# Reading a minibinder interface on methylmalonyl-CoA epimerase

## The chains and the site

The target is a bacterial methylmalonyl-CoA epimerase: MKILGIEHIGIAVEDTENRSPFWEHVLGINRTTTEIVEHEGVKTDIYNTGKGKVELLKSISDDSTIEKFLNKKGEGIHHVCFEVDNIKQAIIELKEKNISIVSENPSIGAEGYKIVFIHPKSTGGVLVELAEKTT

The starting design is a 93-residue minibinder: DDRILDPEERERFKERLRRMKEDFEDLYDEFVAEAGDSDLSDLNYLRDQFYSVADFIFDELENDEDPDRDEVEDLLFFLVILPRRLNRFFYNN

Predicted complex (target, then binder):
């Protein structure tokens, strides 16, 4: 597999109002999108650097997964996504090196995969996502 | 060993996982209802990926003799990624 770059970094934050001035004004990175997934209680602010994205993940409910992350680990990097040239080849190479893949589903078939999640036992607890862009 | 999930914690994590699956199903069903005649193959891919991860976690909770608390909780943290991708895909397509 060939890593093409960091597609995005997800960062858990307690309050976007306090954190966004650093990214927007100190570093001067444009916020391109805000997303709300109410069912998951998460708000995401997306900052596009031109060579990868920073995504700020704020909890908007007391029971959200992001709230639980913040309670256990505090503010910080939640996950990293790398762009790969070929996800099928990445799966083959990961298996040859005995790296556990969390998101493998036999019913999808090898040609149908678009993203892969690496088991955190192989990364020292870092949540790693690999993604292939179809274009 | 303080890192090993006890039986009460296992049941709490199973309950949390079941609720996360229910919330995901509700989100998916809303998008299907709003989709009309749209091609659903990418939404169904993301749904299948969510259930693949959820089933992996459930198997760890049921069948692992000594499941590591931090490892299982880290896997649960992964699940938030997939509803976000589903939402993003739906509104961008």
């Amino acid at each position: 597999m060939k890593i093409l770059g960091i597609e995005h970094i997800g960062i858990a934050v307690e309050d976007t109002e306090n954190r966004s001035p650093f990214w927007e004004h100190v570093l001067g990175i444009n916020r391109t999108t805000t997303e709300i997934v109410e069912h998951e209680g998460v708000k995401t602010d997306i900052y596009n650097t031109g060579k990868g994205k920073v995504e700020l993940l704020k909890s908007i409910s007391d029971d959200s997964t992001i709230e639980k992350f913040l309670n256990k680990k505090g503010e910080g990097i939640h996950h990293v996504c790398f762009e790969v040239d070929n996800i099928k080849q990445a799966i083959i190479e990961l298996k040859e090196k005995n790296i556990s893949i969390v998101s493998e589903n036999p019913s999808i078939g090898a040609e149908g995969y678009k993203i892969v999640f690496i088991h955190p036992k192989s990364t020292g607890g870092v949540l790693v996502e690999l993604a292939e862009k179809t274009t | 060993d303080d890192r090993i999930l006890d039986p009460e914690e296992r049941e709490r994590f199973k309950e949390r996982l079941r609720r996360m699956k229910e919330d995901f199903e509700d989100l998916y069903d809303e998008f299907v209802a709003e989709a009309g005649d749209s091609d659903l193959s990418d939404l169904n891919y993301l749904r299948d990926q969510f259930y693949s991860v959820a089933d992996f976690i459930f198997d760890e909770l049921e069948n692992d003799e000594d499941p590591d608390r931090d490892e299982v909780e880290d896997l649960l943290f992964f699940l938030v990624i997939l509803p976000r991708r589903l939402n993003r895909f739906f509104y961008n397509n």

The binder's helix 3 lies across target strands bearing His79, Ile115 and Phe117, with charged target residues such as Glu35 and Lys72 toward either end. Helix 2 runs past target Val102 and Ile108, and helix 1 reaches target His39.

All structures and mutation effects here come from a model's predictions, with nothing measured. Every mutation is in the binder, and each mutant is compared with the reference, the best design up to that point.

## Near target Ile108, Pro120 and His39

The first mutant is p.Tyr45Gln + p.Arg69Glu + p.Asp74Gln. Tyr45, in helix 2, lies against target Ile108, Tyr113, Lys114 and Ile115, hydrogen bonding to the backbone there. In helix 3, Arg69 grazes target Lys72, while Asp74 pairs with target Lys73 and touches Pro120. The mutant scores far below the reference. The model cannot place it reliably, so there are no new contacts to explain the loss.

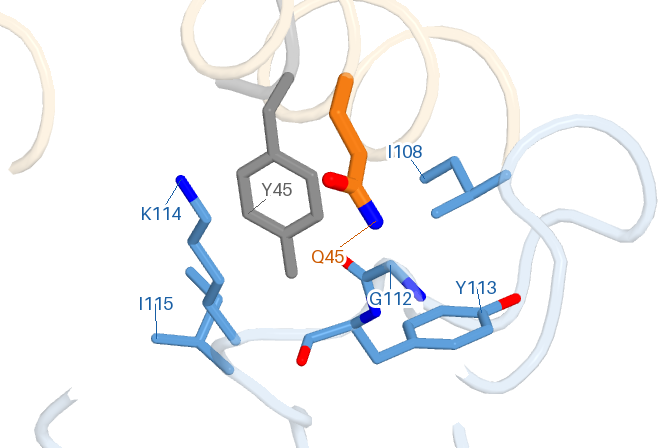
The p.Tyr45Gln mutation laid onto the earlier pose near target Ile108 and Tyr113, with the old side chain gray, the new one orange and target residues blue. Each close-up shows one of several predicted models, with close polar atoms joined by dashes; the discussion ignores those that don't recur across predictions.

Next comes p.Tyr45Gln + p.Asp74Gln + p.Pro83Met, where Pro83 of helix 3 touches target Glu40. The predicted effect is positive, and this becomes the reference. The binder shifts: Gln45 meets target Ser107, Gln74 reaches target Leu127 and hydrogen bonds to the Gly125 backbone, and Met83 covers target Val37 as well as Glu40. Replacing proline restores a backbone hydrogen bond donor and may regularize the helix. The contrast with the first mutant points toward position 83 or 69, but isolates neither.

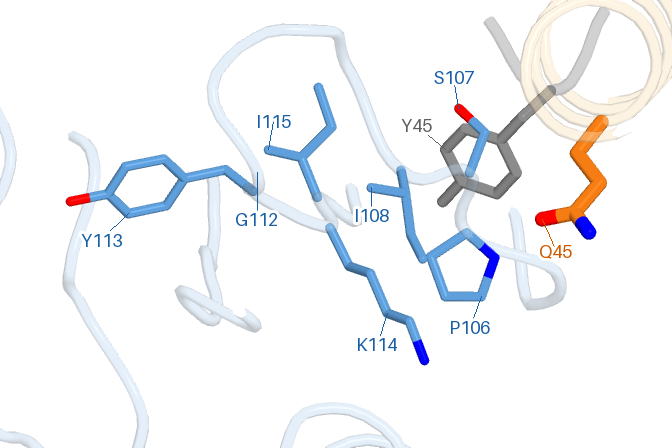
The p.Tyr45Gln mutation beside target Ser107, Ile108 and Tyr113.

In p.Asp23Tyr + p.Glu60Asp, helix 1 gives up an aspartate that rests on target His39 near the like-charged Glu40, and helix 2 shortens a glutamate that skims target His119. The pair is predicted to be severely damaging. No dependable pose emerges, and the modest original contacts do not explain why.

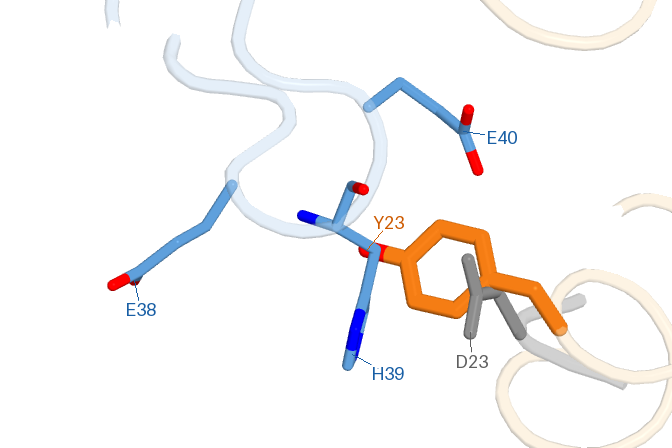
The p.Asp23Tyr mutation overlaid on the earlier pose at target His39 and Glu40.

## The target's Ser107 loop and the rim

The single mutation p.Arg85Asp reverses a charge in helix 3. Arg85 forms a salt bridge with target Glu111, hydrogen bonds to the backbone of Ser107 and Tyr113, and leans on Ile115. The change is predicted to be tolerated, and the reference stands. Asp85 only brushes target Gly109, Ala110 and Ile115, while binder Arg84 picks up target Glu35. An elaborate polar network can apparently be dispensable, perhaps because water competes well for the same partners.

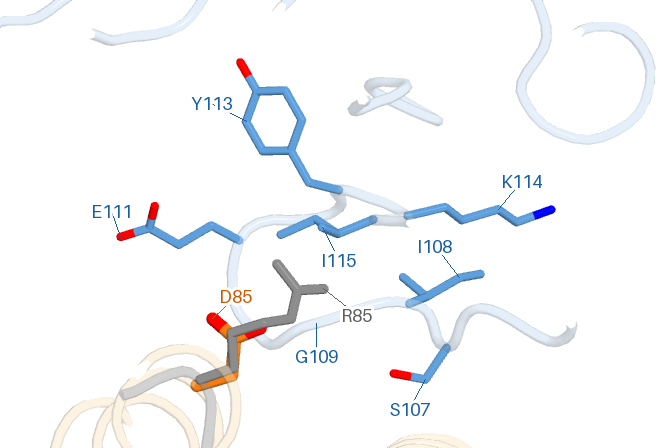
The p.Arg85Asp mutation among target Ser107, Glu111, Tyr113 and Ile115.

With p.Val53Ile + p.Phe89Tyr, both side chains grow slightly. Val53 of helix 2 sits on target Val102 and Phe117, and Phe89 of helix 3 on target Gly109 and Ala110. This mutant scores below the reference. Ile53 adds target Ser103, and Tyr89 hydrogen bonds to the target's Ile108 backbone. Crowding is possible, but the contacts themselves do not account for the decline.

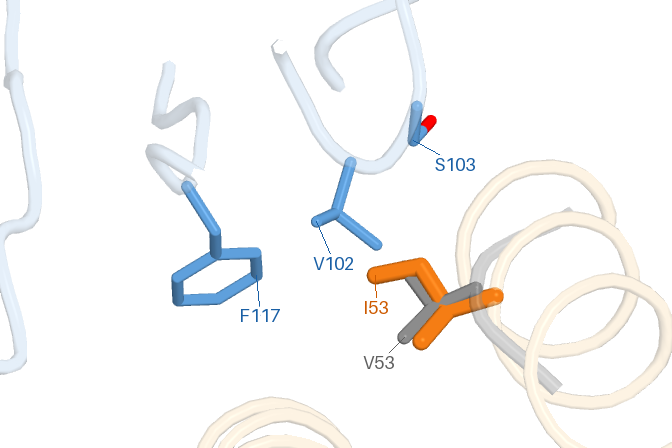
The p.Val53Ile mutation against target Val102, Ser103 and Phe117.

Now p.Arg69Glu appears alone, replacing an arginine with no stable target partner. The predicted effect is neutral. Glu69 forms a salt bridge with target Lys72, but such a pair at the rim probably gains little over hydration. In this background, at least, the mutation does not reproduce the first mutant's loss.

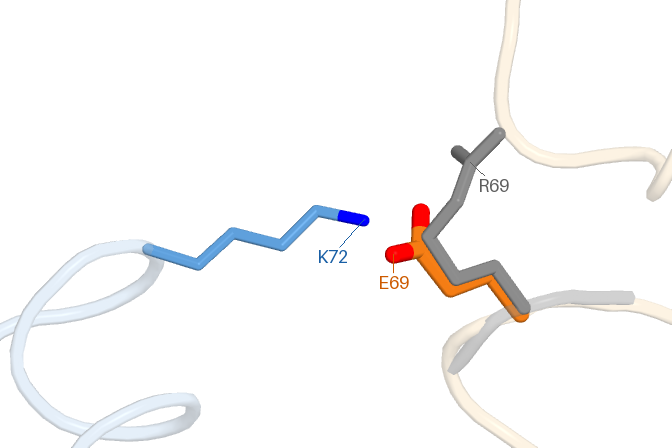
The p.Arg69Glu mutation next to target Lys72.

The mutant p.Asp23Tyr + p.Asp42Ser + p.Arg85Asp alters the aspartate on target His39, a helix 2 residue just reaching target Ile108, and the arginine bonded to the Ser107 loop. It scores level with the reference and is not kept. Tyr23 stays on target His39, Ser42 remains marginal, and Asp85 again makes only faint contact. Binder Arg16 gains a salt bridge to target Glu40. Tyrosine can therefore be accommodated at position 23 in some combinations.

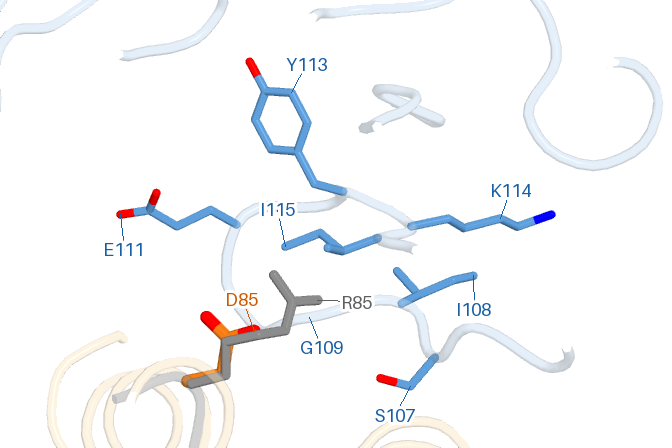
The p.Arg85Asp mutation near target Gly109, Glu111 and Ile115.

In p.Asp23Tyr + p.Glu60Asp + p.Leu76Val, the changes beside target His39 and His119 are joined by one in helix 3, where Leu76 lightly meets target Thr65. The predicted effect is strongly negative, with no trustworthy placement. Both mutants combining Tyr23 with Asp60 have now scored poorly, so Val76 need not be the cause.

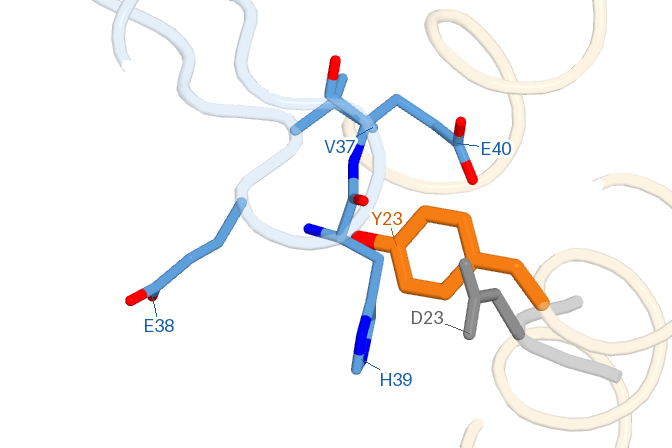
The p.Asp23Tyr mutation superimposed on the earlier pose beside target His39 and Glu40.

## Helix 3 across the target's strands

Consider p.Leu75Asn + p.Phe78Tyr + p.Arg85Leu. Leu75 contacts target Val102, Phe78 covers target Val102, Phe117 and Leu127, and Arg85 holds the Ser107 loop. The combination is predicted to be highly damaging, and its docking is uncertain. Placing an amide and a hydroxyl against a nonpolar patch may strip them of water without supplying new partners, although Leu85 could also contribute.

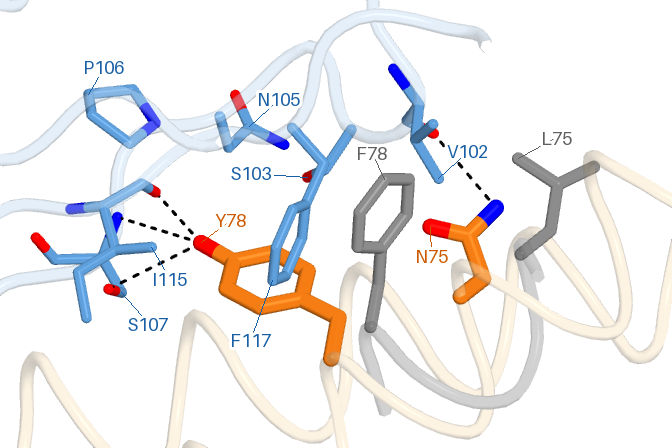
The p.Phe78Tyr and p.Leu75Asn mutations near target Val102 and Phe117.

A brief move to helix 1 brings p.Leu27Thr, at a leucine resting on target His39. Predictions show essentially no change, so the reference stays. The shorter threonine hardly reaches the histidine, suggesting that this contact carries little weight.

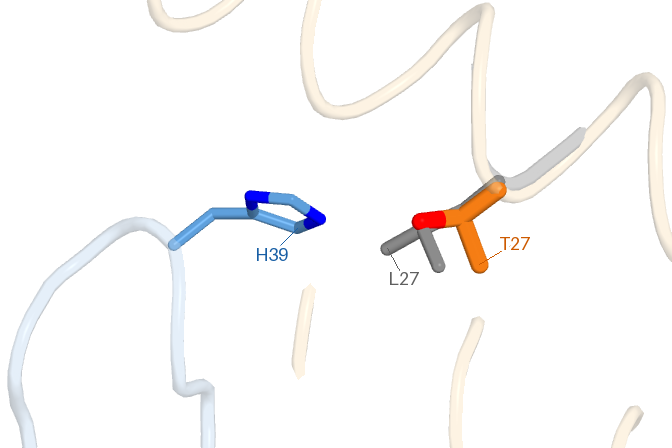
The p.Leu27Thr mutation beside target His39.

The mutant p.Ile81Val + p.Arg85Lys makes two conservative changes. Ile81 lies on target Phe117 and Glu129, and Arg85 engages target Ser107, Glu111, Tyr113 and Ile115. It scores above the reference and replaces it. Val81 keeps Phe117, while Lys85 keeps the backbone hydrogen bonds and Ile115 but loses the Glu111 salt bridge. Slimmer side chains may seat the helix more comfortably, though their separate effects are unknown.

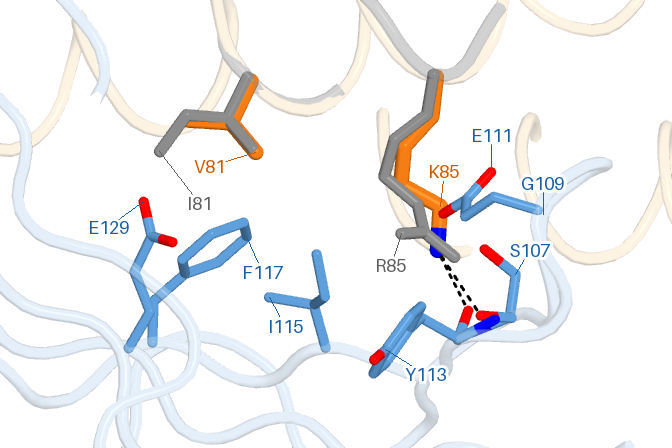
The p.Arg85Lys and p.Ile81Val mutations by target Ser107, Tyr113, Ile115 and Phe117.

Next is p.Glu60Met + p.Glu71Pro + p.Gln74Tyr. Glu60 grazes target His119, Glu71 touches target Pro120, and Gln74 fits against target Pro120 and Leu127 while bonding to the Gly125 backbone. The mutant scores far below the reference, and the model finds no convincing arrangement. Proline could distort helix 3, and tyrosine may be too bulky for the glutamine's niche.

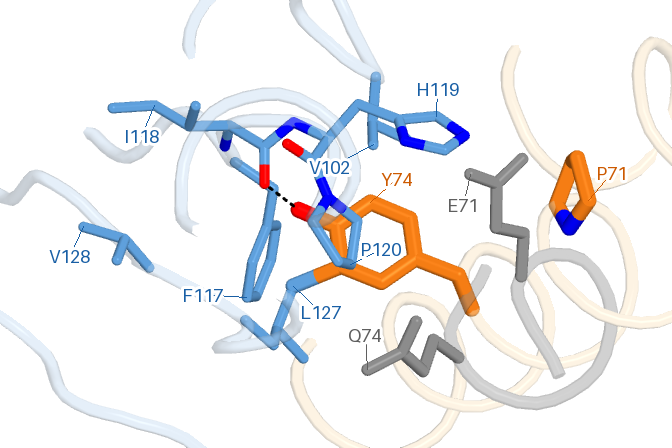
The p.Gln74Tyr and p.Glu71Pro mutations near target His119, Pro120 and Leu127.

In p.Glu73Met + p.Gln74Glu + p.Phe77Trp, the original residues are Glu73 against target Lys68, the backbone-bonded Gln74, and Phe77 among target Ile66, His78, His79 and Leu127. The predicted effect is sharply negative. Met73 adds target Thr65, and Trp77 spreads to target Val42, Leu57 and Phe117 while leaving Leu127. Glu74 loses the Gly125 hydrogen bond, as expected if glutamine donates it, since a carboxylate cannot. Helix 2 also loses contacts with target Pro106 and Ser107, so the larger ring may be displacing the binder.

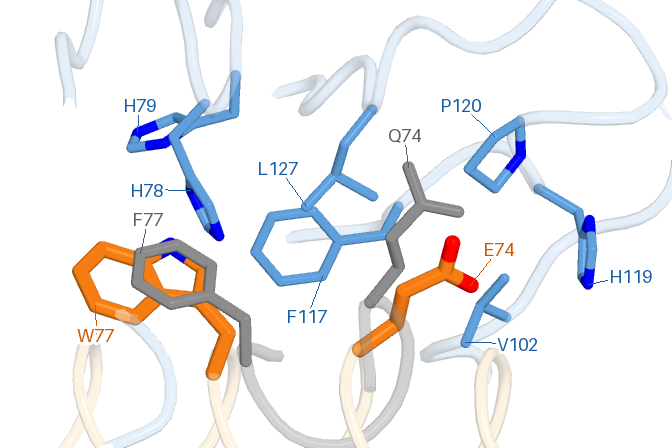
The p.Phe77Trp and p.Gln74Glu mutations among target His78, His79, Pro120 and Leu127.

The mutant p.Gln74Glu + p.Phe77Tyr + p.Val81Thr changes the same glutamine and phenylalanine, along with the valine on target Phe117. It too is predicted to be very damaging. Glu74 retains only target Pro120, Tyr77 trades target Leu127 for Phe117, and Thr81 moves to target Ile115. The same helix 2 contacts disappear. Added polarity probably suits this surface poorly, but both this mutant and the preceding one contain Glu74 and an altered ring, so the causes cannot be separated.

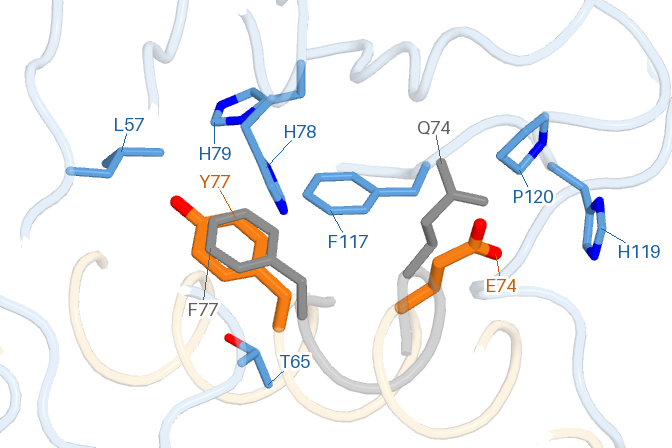
The p.Phe77Tyr and p.Gln74Glu mutations near target His78, His79 and Pro120.

## Target Lys72 and Phe117

Here p.Arg69Glu is applied to the current reference, in which Arg69 still lacks a lasting target contact. It is again predicted to be tolerated and is not carried forward. The salt bridge to target Lys72 reappears, reinforcing the inference that this pairing is worth little.

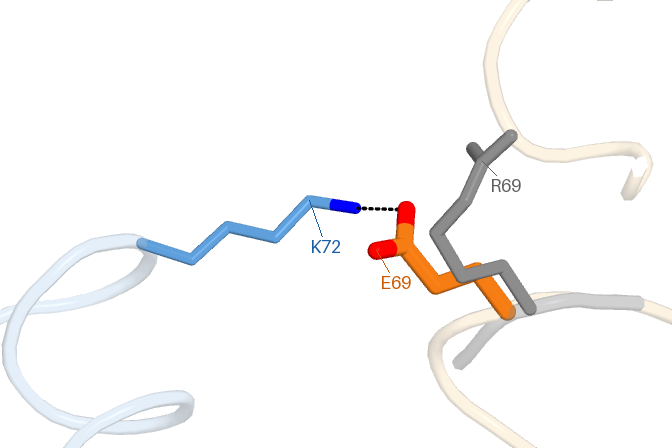
The p.Arg69Glu mutation with target Lys72.

The mutation p.Phe78Ala removes the ring that covers target Val102, Phe117 and Leu127. It is predicted to be advantageous and gives the new reference. Ala78 touches only target Phe117, but other binder residues gain: Glu60 hydrogen bonds to target His119, Glu71 settles against that histidine, and Asp70 pairs with target Lys73. The ring may have been propping the surfaces apart. This would also fit the poor result of the Tyr78 mutant, although that one carried other changes.

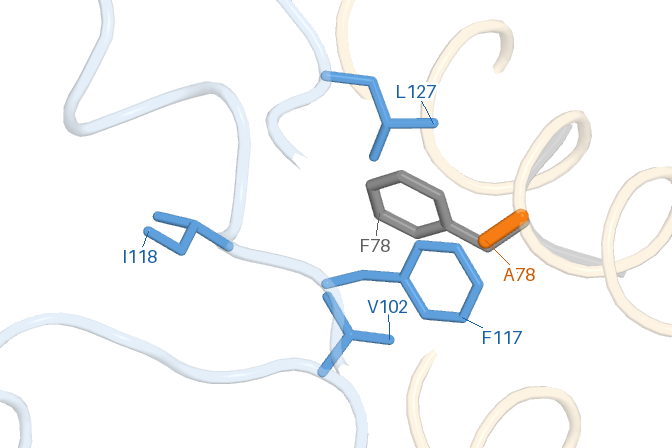
The p.Phe78Ala mutation facing target Val102, Phe117 and Leu127.

## Flanking contacts and position 81

In p.Asp42Ser + p.Glu60Asp + p.Lys85Asp, Asp42 starts on target Ile108, Glu60 bonds to target His119, and Lys85 bonds to the target backbone at Ser107 and Tyr113. The result is indistinguishable from the reference, which stays. Ser42 draws back, Asp60 preserves the histidine hydrogen bond, and Asp85 touches target Gly109. Asp60 is thus acceptable here, so its earlier association with large losses seems to depend on context.

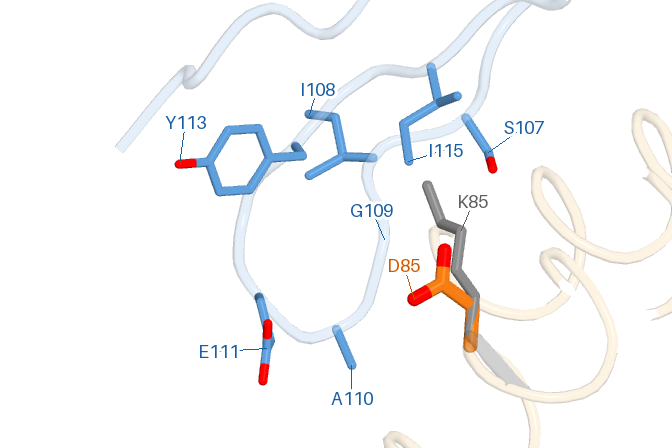
The p.Lys85Asp mutation beside target Ser107, Gly109 and Tyr113.

The mutant p.Phe13Tyr + p.Asp23Tyr + p.Tyr91Arg changes the aspartate on target His39 and two residues without regular target contacts, Phe13 in helix 1 and Tyr91 in helix 3. The predicted effect is negligible, and none is kept. Tyr13 skims target Lys68, Tyr23 stays on His39, and Arg91 forms salt bridges with target Glu35 and Glu111. Once more, peripheral charge pairs appear to add little.

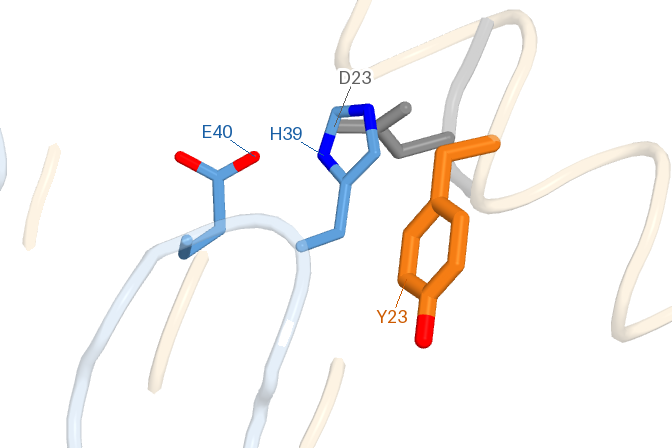
The p.Asp23Tyr mutation at target His39 and Glu40.

The mutation p.Val81Ile restores the starting residue where valine now contacts target Phe117 and Glu129. It scores about the same as the reference and is not adopted. Isoleucine meets the same partners, so with Ala78 present, either branched side chain seems to fit.

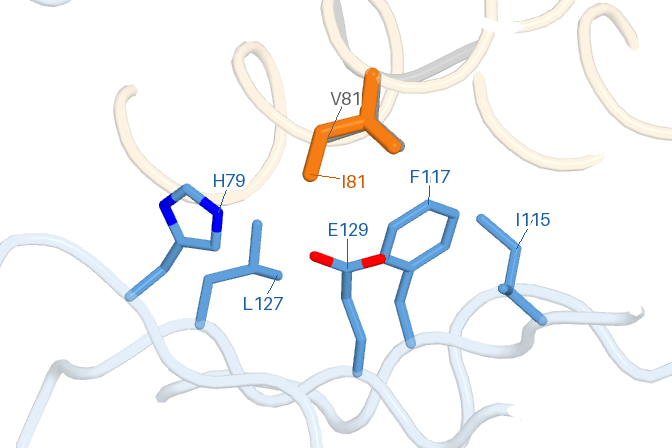
The p.Val81Ile mutation against target Phe117 and Glu129.

## The complex and what the target wants

The overall best design carries p.Tyr45Gln + p.Asp74Gln + p.Phe78Ala + p.Ile81Val + p.Pro83Met + p.Arg85Lys. It scores far above the start, with a confidently predicted interface.

Its sequence is: DDRILDPEERERFKERLRRMKEDFEDLYDEFVAEAGDSDLSDLNQLRDQFYSVADFIFDELENDEDPDRDEVEQLLFALVVLMRKLNRFFYNN

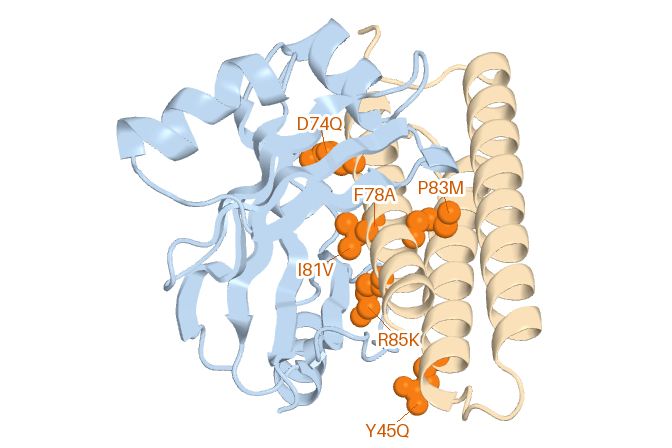
The final complex, with the target pale blue, the binder pale orange and side chains that differ from the start as orange spheres.

The predictions favor a closely seated helix 3 with mostly nonpolar residues facing the target's strands. Binder position 78 prefers alanine to phenylalanine over target Phe117, the only gain traced to a single mutation. Position 81 accepts valine or isoleucine. The best design keeps Phe77 against target Ile66, His78, His79 and Leu127, Leu75 and Val53 on target Val102, and Met83 on target Val37 and Glu40. Position 74 appears to suit glutamine, whose neutral amide bonds to the target backbone at Gly125 and His78.

The rim is more permissive. Position 85 accepts arginine, lysine or aspartate, position 27 accepts threonine, and added salt bridges from positions 69 and 91 bring no predicted benefit.

On evidence from combined mutations, the predictions argue against larger or more polar rings at 77, glutamate or tyrosine at 74, polar residues at 75 and 81, proline at 71, and the pairings of Ile53 with Tyr89 and Tyr23 with Asp60. They favor a close fit at the center over extra bulk or extra contacts at the edges.